Q: How does a small helical protein grip a surface where oily side chains lie among polar and charged ones, on both helices and loops? The target is a death-on-curing family protein from Herpetosiphonaceae, and the binder is an 88-residue minibinder.

Target: MSEEVPLHYITLEEALHIRDAIAEAHGESFDVLRFQQLLSALATPFQSMFGEELFPTLCAKAGMLLAGLIRNHPFWDGNKRIAMAITARFLALNGYQLTVDAAEADQFTTALAMHRQDYETASSWLAQHSRPIGENRS

Starting binder: SPRKELQEPAEDFGKDIDKMIEELKLDPKQSKKVLLKLLRKVLENAGFVEEEELVEEARKDIKDPEQIKGMRELIRQLLKFYKRLQQQ

This is the structural model for those sequences.
């Protein structure tokens, strides 16, 4: 099976830039609490085994990214906001704009933290709130 | 790099699992499908999943007692693999 066009991933540097932007807006420090858990949450969406990706679609990867960031709790504070921002950026890098209001996002990410939602429902939820970024006409 | 740290150990682990599936005379297609499902569950929960919970999840798809016995051995290897990754 030949390689398809690779999806873009969120680097550690980019995740920390997103954390910085949110922390600056709130005048607080969102220092990394669990560094290895941050690295793991960023990498897991691209895990494969038996020559197959565990999370083969963009939305499956985004769902696992969001669930992993929420459940691994890598920052002292601001995890829900940072996780949503990282996930939105991931989708944008791969051609999709995520649009969901802050209250709904807070409720869904709280439900992820409480294990009332999971990565599969997160994948569906993100798909429902994402649209392809439009193309310019030539 | 997330790609290097994930891909090489996972490919090696997959080859070990392929051997065990043959040695334990398990259905390769069913066993791999179930193992992928179980690995997703382990990764989603940051490894806080016990062997017996994973065996019970496998029983939703595997009804043959001999296949389940073999699957438990694969689950033990899956949990060892995951714990090794977390120590890196």

A: It has to cover the oily groups without leaving polar ones buried and unpartnered. Here the binder's first two helices meet a target loop carrying M49, F50, L54 and F55, and the end of the second helix reaches target R71 and Y119. All structures and binding outcomes here are computed, with no measurement behind them. Each design is compared with the parent sequence, meaning the best binder so far.

Q: Is the binder substitution pair A10->E/E44->H expected to be affinity-enhancing or affinity-reducing?

A: Expected to be reducing. On helix 2, H44 stays against target R71, D118 and Y119, but loses the glutamate's salt bridge to R71, its hydrogen bond to the Y119 backbone and its packing on M64. On helix 1, E10 rests on target S48, which alanine only grazes. Either substitution could be responsible.

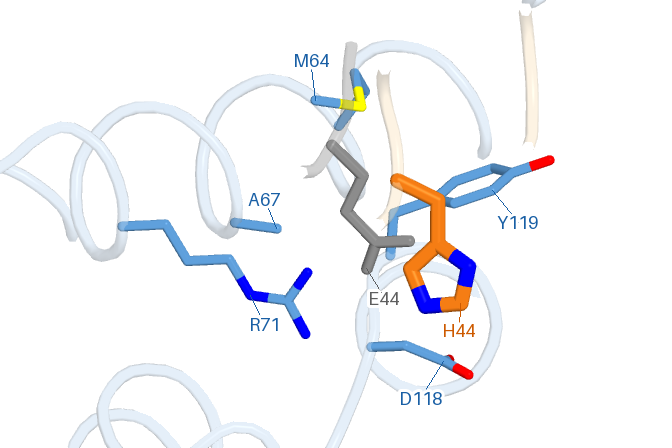
Binder E44->H, with the old side chain gray, the new one orange, and target M64, A67, R71, D118 and Y119 blue. Throughout, dashed lines are the polar contacts of just the one model drawn; the description keeps to bonds found in a majority of the models.

Q: Does L6->E/K32->G weaken predicted binding?

A: Yes, greatly, and no reliable bound arrangement emerges. In the parent sequence, L6 on helix 1 lies against target A43, and K32 on helix 2 against target F50. Adding charge at one nonpolar contact and removing the side chain at another could both be costly.

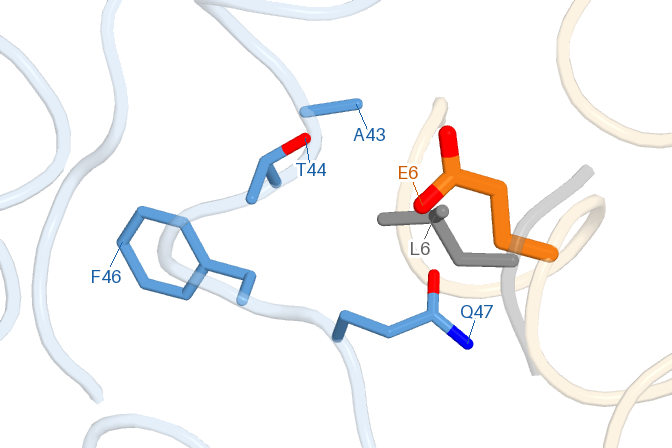
Binder L6->E beside target A43, T44, F46 and Q47.

Q: Describe the predicted binding consequence of F13->W/D18->L.

A: None. Both sit on helix 1. W13 covers target M49 as phenylalanine does, and L18 packs against target F50, which aspartate hardly reaches. The extra hydrophobic surface brings no net gain.

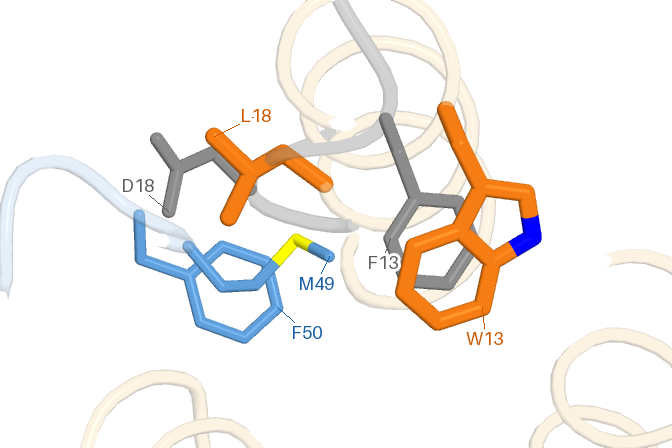
Binder F13->W/D18->L with target M49 and F50.

Q: I only have budget for variants predicted to improve binding. Does D18->M/R40->F qualify?

A: It doesn't; predicted binding goes down. M18 reaches target F50 and binder R3 gains a salt bridge to target E53, but binder L35 leaves F50. On helix 2, F40 still touches target L54 and F55, while losing arginine's hydrogen bond to the L54 backbone and its contact with Y119. The losses may outweigh the gains.

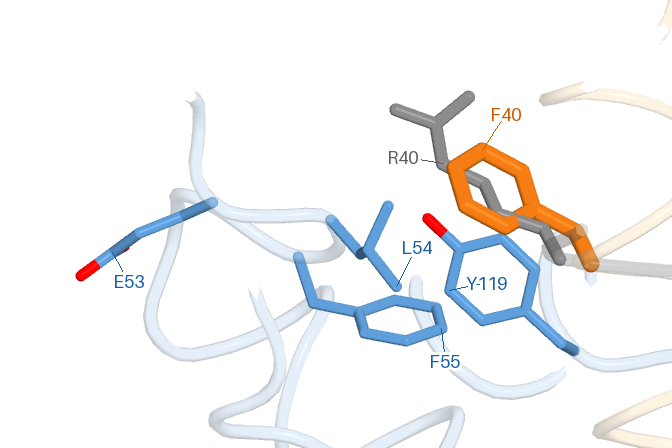
Binder R40->F near target E53, L54, F55 and Y119.

Q: Is A10->N/L36->W likely to make the binder stickier toward the target?

A: No, it is predicted to be far less sticky, with no dependable placement on the target. Binder L36, on helix 2, nestles among target M49, F50 and L54. Tryptophan may be too bulky there, although the polar N10 could also contribute.

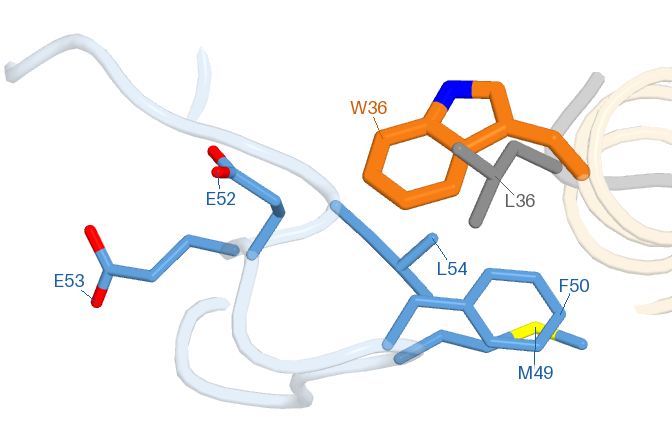
Binder L36->W among target M49, F50, E52, E53 and L54.

Q: Is L6->V/R40->F expected to enhance or reduce affinity?

A: Expected to reduce it sharply, leaving the complex too uncertain to read. Valine has less reach than leucine toward target A43, and phenylalanine cannot donate arginine's hydrogen bond to the target L54 backbone. Both may matter.

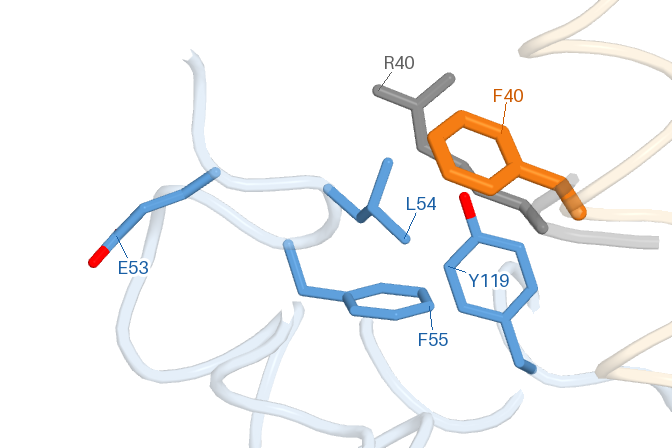
Binder R40->F with target E53, L54, F55 and Y119.

Q: Does K32->G/L39->F weaken modelled binding?

A: Yes, severely, and the binder finds no convincing position. Glycine removes the side chain lying on target F50 and tends to loosen helices. Binder L39, also on helix 2, fits against target M49 and L54, where a rigid ring might crowd the loop. The two effects cannot be separated.

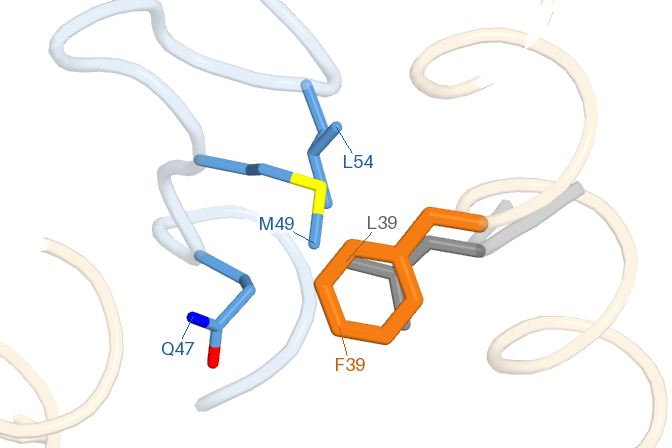
Binder L39->F beside target Q47, M49 and L54.

Q: What is the predicted effect of E44->R/F81->Y on binding?

A: None. R44 gives up the salt bridge to target R71 for one to E120, and still touches Y119. Y81, on helix 4, picks up target M49, while binder R40 loses target F55. Tolerance of this charge reversal suggests that the original salt bridge is replaceable.

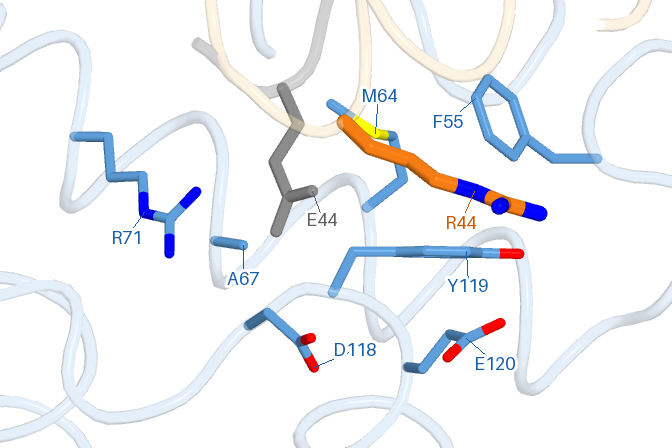
Binder E44->R with target residues including R71, D118, Y119 and E120.

Q: With a budget only for predicted improvements, does K32->I qualify?

A: It doesn't; predicted binding falls steeply, and no trustworthy complex forms. This substitution stands alone, so position 32 is responsible. Lysine's long, flexible chain lies against target F50, and a shorter, beta-branched residue may suit that contact or the helix poorly. Hydrophobicity alone seems insufficient.

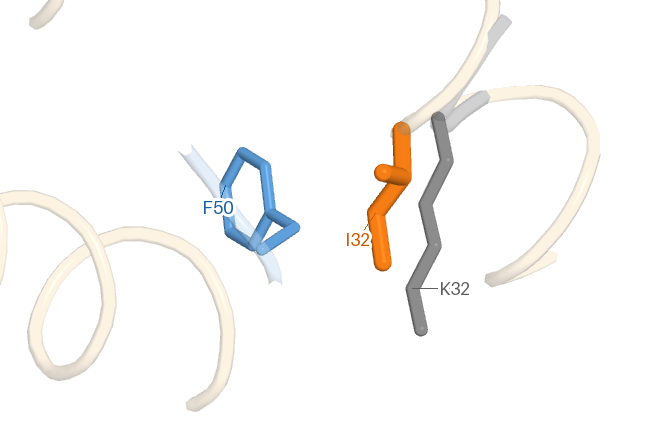
Binder K32->I next to target F50.

Q: Is E44->D/L79->I likely to make the binder stickier?

A: No, predicted binding is about unchanged. D44 keeps the salt bridge to target R71 and the hydrogen bond to the Y119 backbone, but remains near the like charge of D118 and no longer reaches M64. Binder position 79, on helix 4, makes no lasting target contact with either side chain.

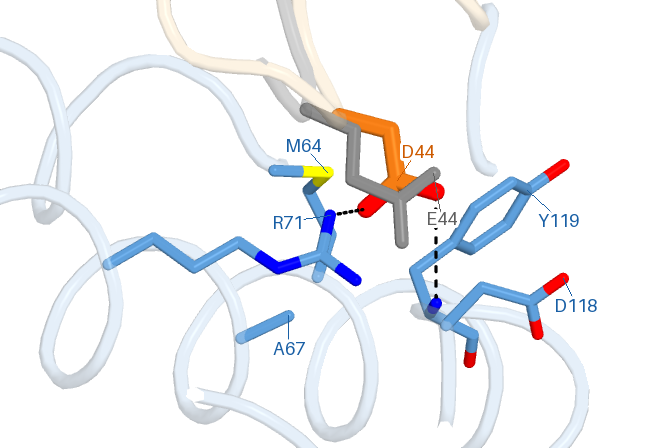
Binder E44->D near target M64, A67, R71, D118 and Y119.

Q: Is R40->N expected to be affinity-enhancing or affinity-reducing?

A: Expected to be strongly reducing, with no well-defined binding mode. Arginine stretches along target L54, F55 and Y119 and hydrogen-bonds to the L54 backbone. Asparagine can also donate hydrogen bonds, but is probably too short to do both jobs. The starting binder remains the parent sequence.

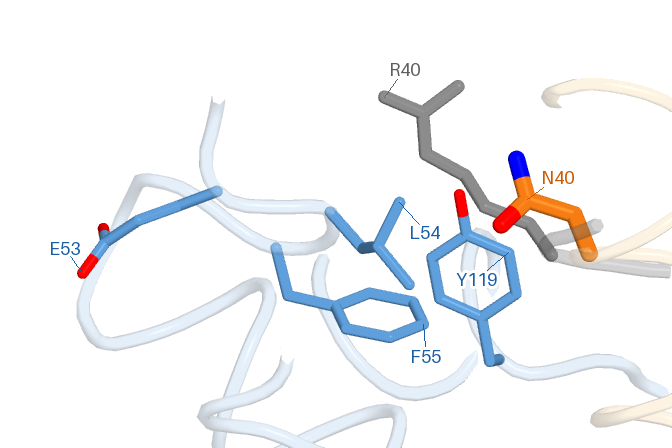
Binder R40->N beside target E53, L54, F55 and Y119.

Q: Does E44->F/F48->N weaken predicted binding?

A: No, it strengthens it, and this design becomes the parent sequence. F44 retains the glutamate's packing against target M64, R71, D118 and Y119, adds A67, L112 and A122, and hydrogen-bonds to R71 through its backbone. Filling this largely nonpolar pocket and removing an acid beside D118 plausibly repays the lost salt bridge. N48, in a binder loop, only brushes target H115, whereas F48 has no steady contact; a contribution from it cannot be excluded.

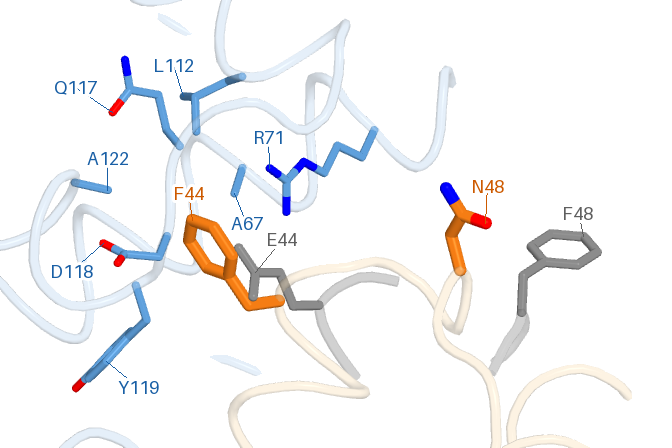
Binder E44->F/F48->N with target A67, R71, L112, Q117, D118, Y119 and A122.

Q: Give the predicted binding consequence of A10->I.

A: Improvement. Alanine scarcely reaches the target loop, whereas isoleucine settles against Q47 and M49, probably filling a gap. Binder L6 also gains target T44, although binder R40 and F81 lose packing on target L54 and M49, respectively. I10 joins the parent sequence.

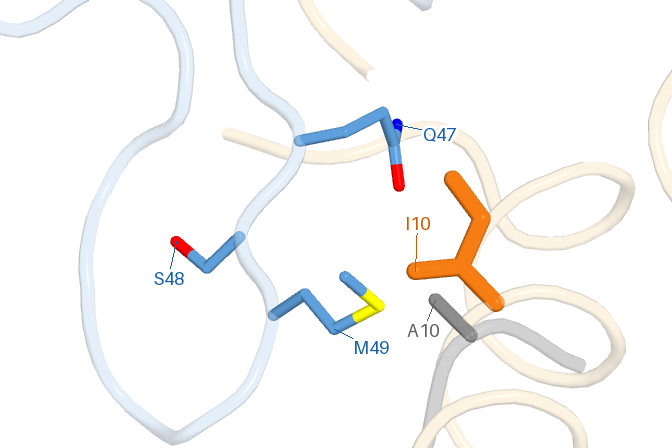
Binder A10->I beside target Q47, S48 and M49.

Q: I can only pay for better predicted binding. Does E11->D/Q86->K qualify?

A: It qualifies; predicted binding goes up, and both substitutions are carried forward. Their own contacts explain little: D11 on helix 1 just begins to graze target S48, and position 86 on helix 4 skims target Q37 before and after. The gain may be indirect, since binder Q7 now lies against target Q47 and S48 and hydrogen-bonds to the S48 backbone.

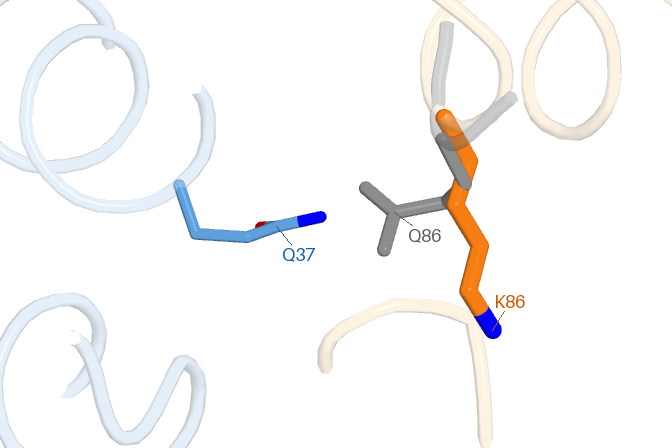
Binder Q86->K near target Q37.

Q: Is L6->M likely to make the binder stickier toward the target?

A: No, it is predicted to be about as sticky, so L6 stays. Methionine meets target A43, T44 and Q47 just as leucine does, suggesting that either medium-sized nonpolar chain suits this patch.

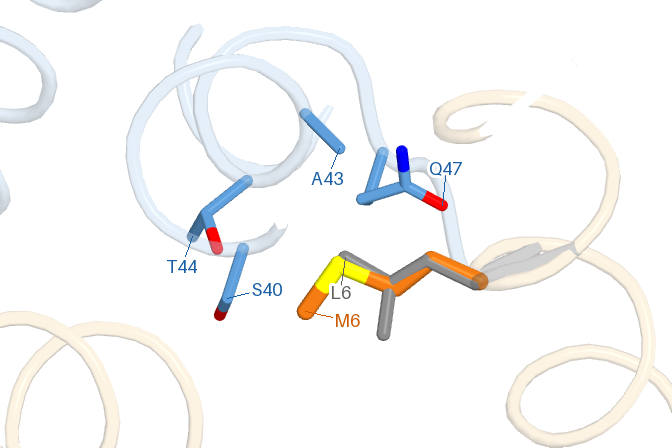
Binder L6->M with target S40, A43, T44 and Q47.

Q: Is I17->V/R40->F expected to raise or lower affinity?

A: Expected to lower it greatly. V17 on helix 1 still touches target F50, but F40 lacks the hydrogen bond to the target L54 backbone and the contact with Y119. Binder L36 also loses target E52, and binder L43 loses target T44 and F55, hinting that helix 2 sits less snugly.

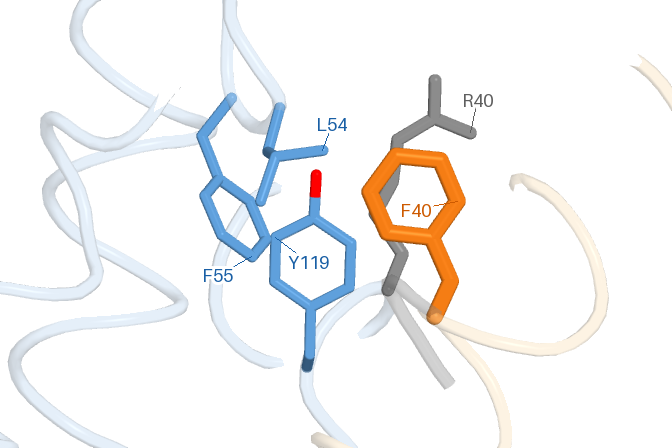
Binder R40->F beside target L54, F55 and Y119.

Q: Does R3->L/Q88->W weaken computed binding?

A: No, it looks unaffected, and neither substitution is kept. On helix 1, L3 loses arginine's hydrogen bond to target Y9 but preserves packing on Y9, A43 and F46, and its backbone still bonds to target Q47. The charge therefore seems dispensable. At the binder's end, W88 only grazes target Q36, as glutamine does.

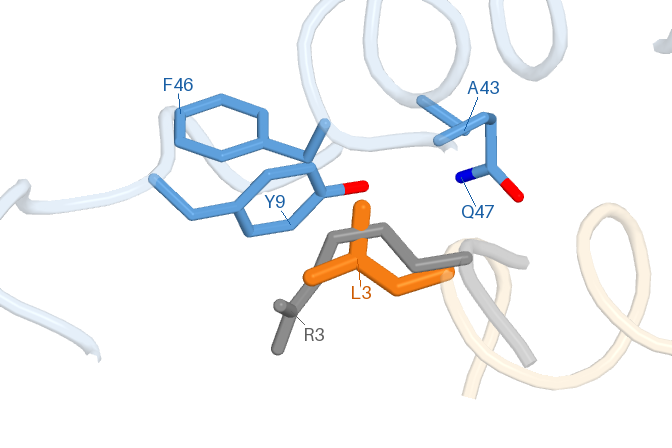
Binder R3->L with target Y9, A43, F46 and Q47.

Q: Does L35->P/L43->P qualify for a budget reserved for predicted gains?

A: It doesn't; predicted binding drops a long way. P35 still meets target F50, but P43 trades target T44 and F55 for M64. Binder R3, L6 and L36 also lose interactions with target Q47, T44 and E52, respectively. Proline lacks the backbone NH that helices rely on, so these substitutions probably distort helix 2.

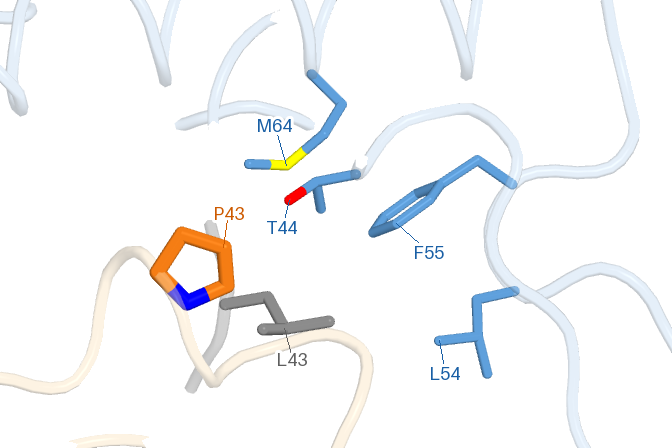
Binder L43->P near target T44, L54, F55 and M64.

Q: Is P2->I/K32->W likely to make the binder stickier?

A: No, it is predicted to be much less sticky, and its placement becomes uncertain. P2, at the start of helix 1, only skims target L39 and A43, while K32 lies on target F50. Losing the lysine is the likelier cause, given K32->I, though this pair does not isolate it.

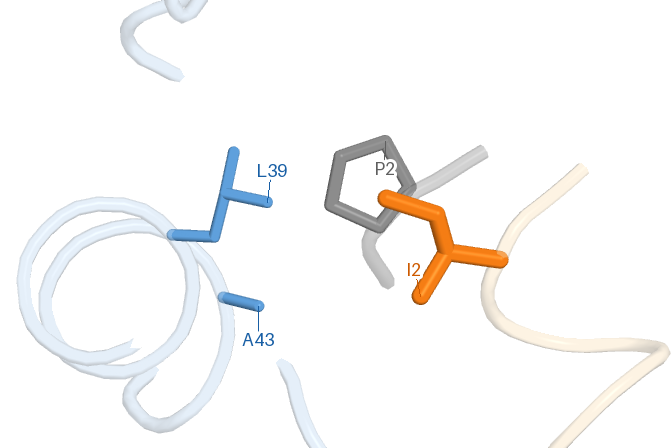
Binder P2->I beside target L39 and A43.

Q: Which design ranks best overall?

A: The one carrying A10->I/E11->D/E44->F/F48->N/Q86->K. Its interface is modelled with confidence, and its predicted binding is far better than that of the starting binder.

Final binder: SPRKELQEPIDDFGKDIDKMIEELKLDPKQSKKVLLKLLRKVLFNAGNVEEEELVEEARKDIKDPEQIKGMRELIRQLLKFYKRLKQQ

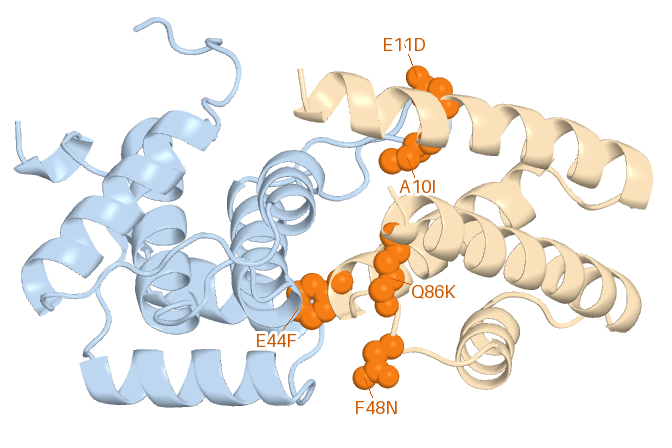
The whole final complex, with the target pale blue, the binder pale orange and side chains that differ from the start as orange spheres.

Q: What does this target want from a binder?

A: The predictions favor two helices presenting mostly nonpolar surfaces to the target loop from Q47 to F55. On binder helix 1, that means arginine or leucine at 3, leucine or methionine at 6, and I10, F13 and I17 along target M49 and F50, with Q7 hydrogen-bonding to the loop. On helix 2, they favor keeping leucines at 35, 36, 39 and 43, along with two long basic residues: K32 against target F50, and R40, which combines packing with a hydrogen bond to the target L54 backbone. At 44, the favored design has phenylalanine, introduced together with N48, in the pocket lined by target M64, A67, L112, Y119 and A122.

The predictions argue against replacing binder K32 or R40, and against prolines in helix 2. Larger rings at 36 or 39, an acid at 6 and polar residues at 10 also look risky, though each appears only alongside another substitution. Added hydrophobic bulk is not favored everywhere: it seems to pay where the target leaves a hollow to fill.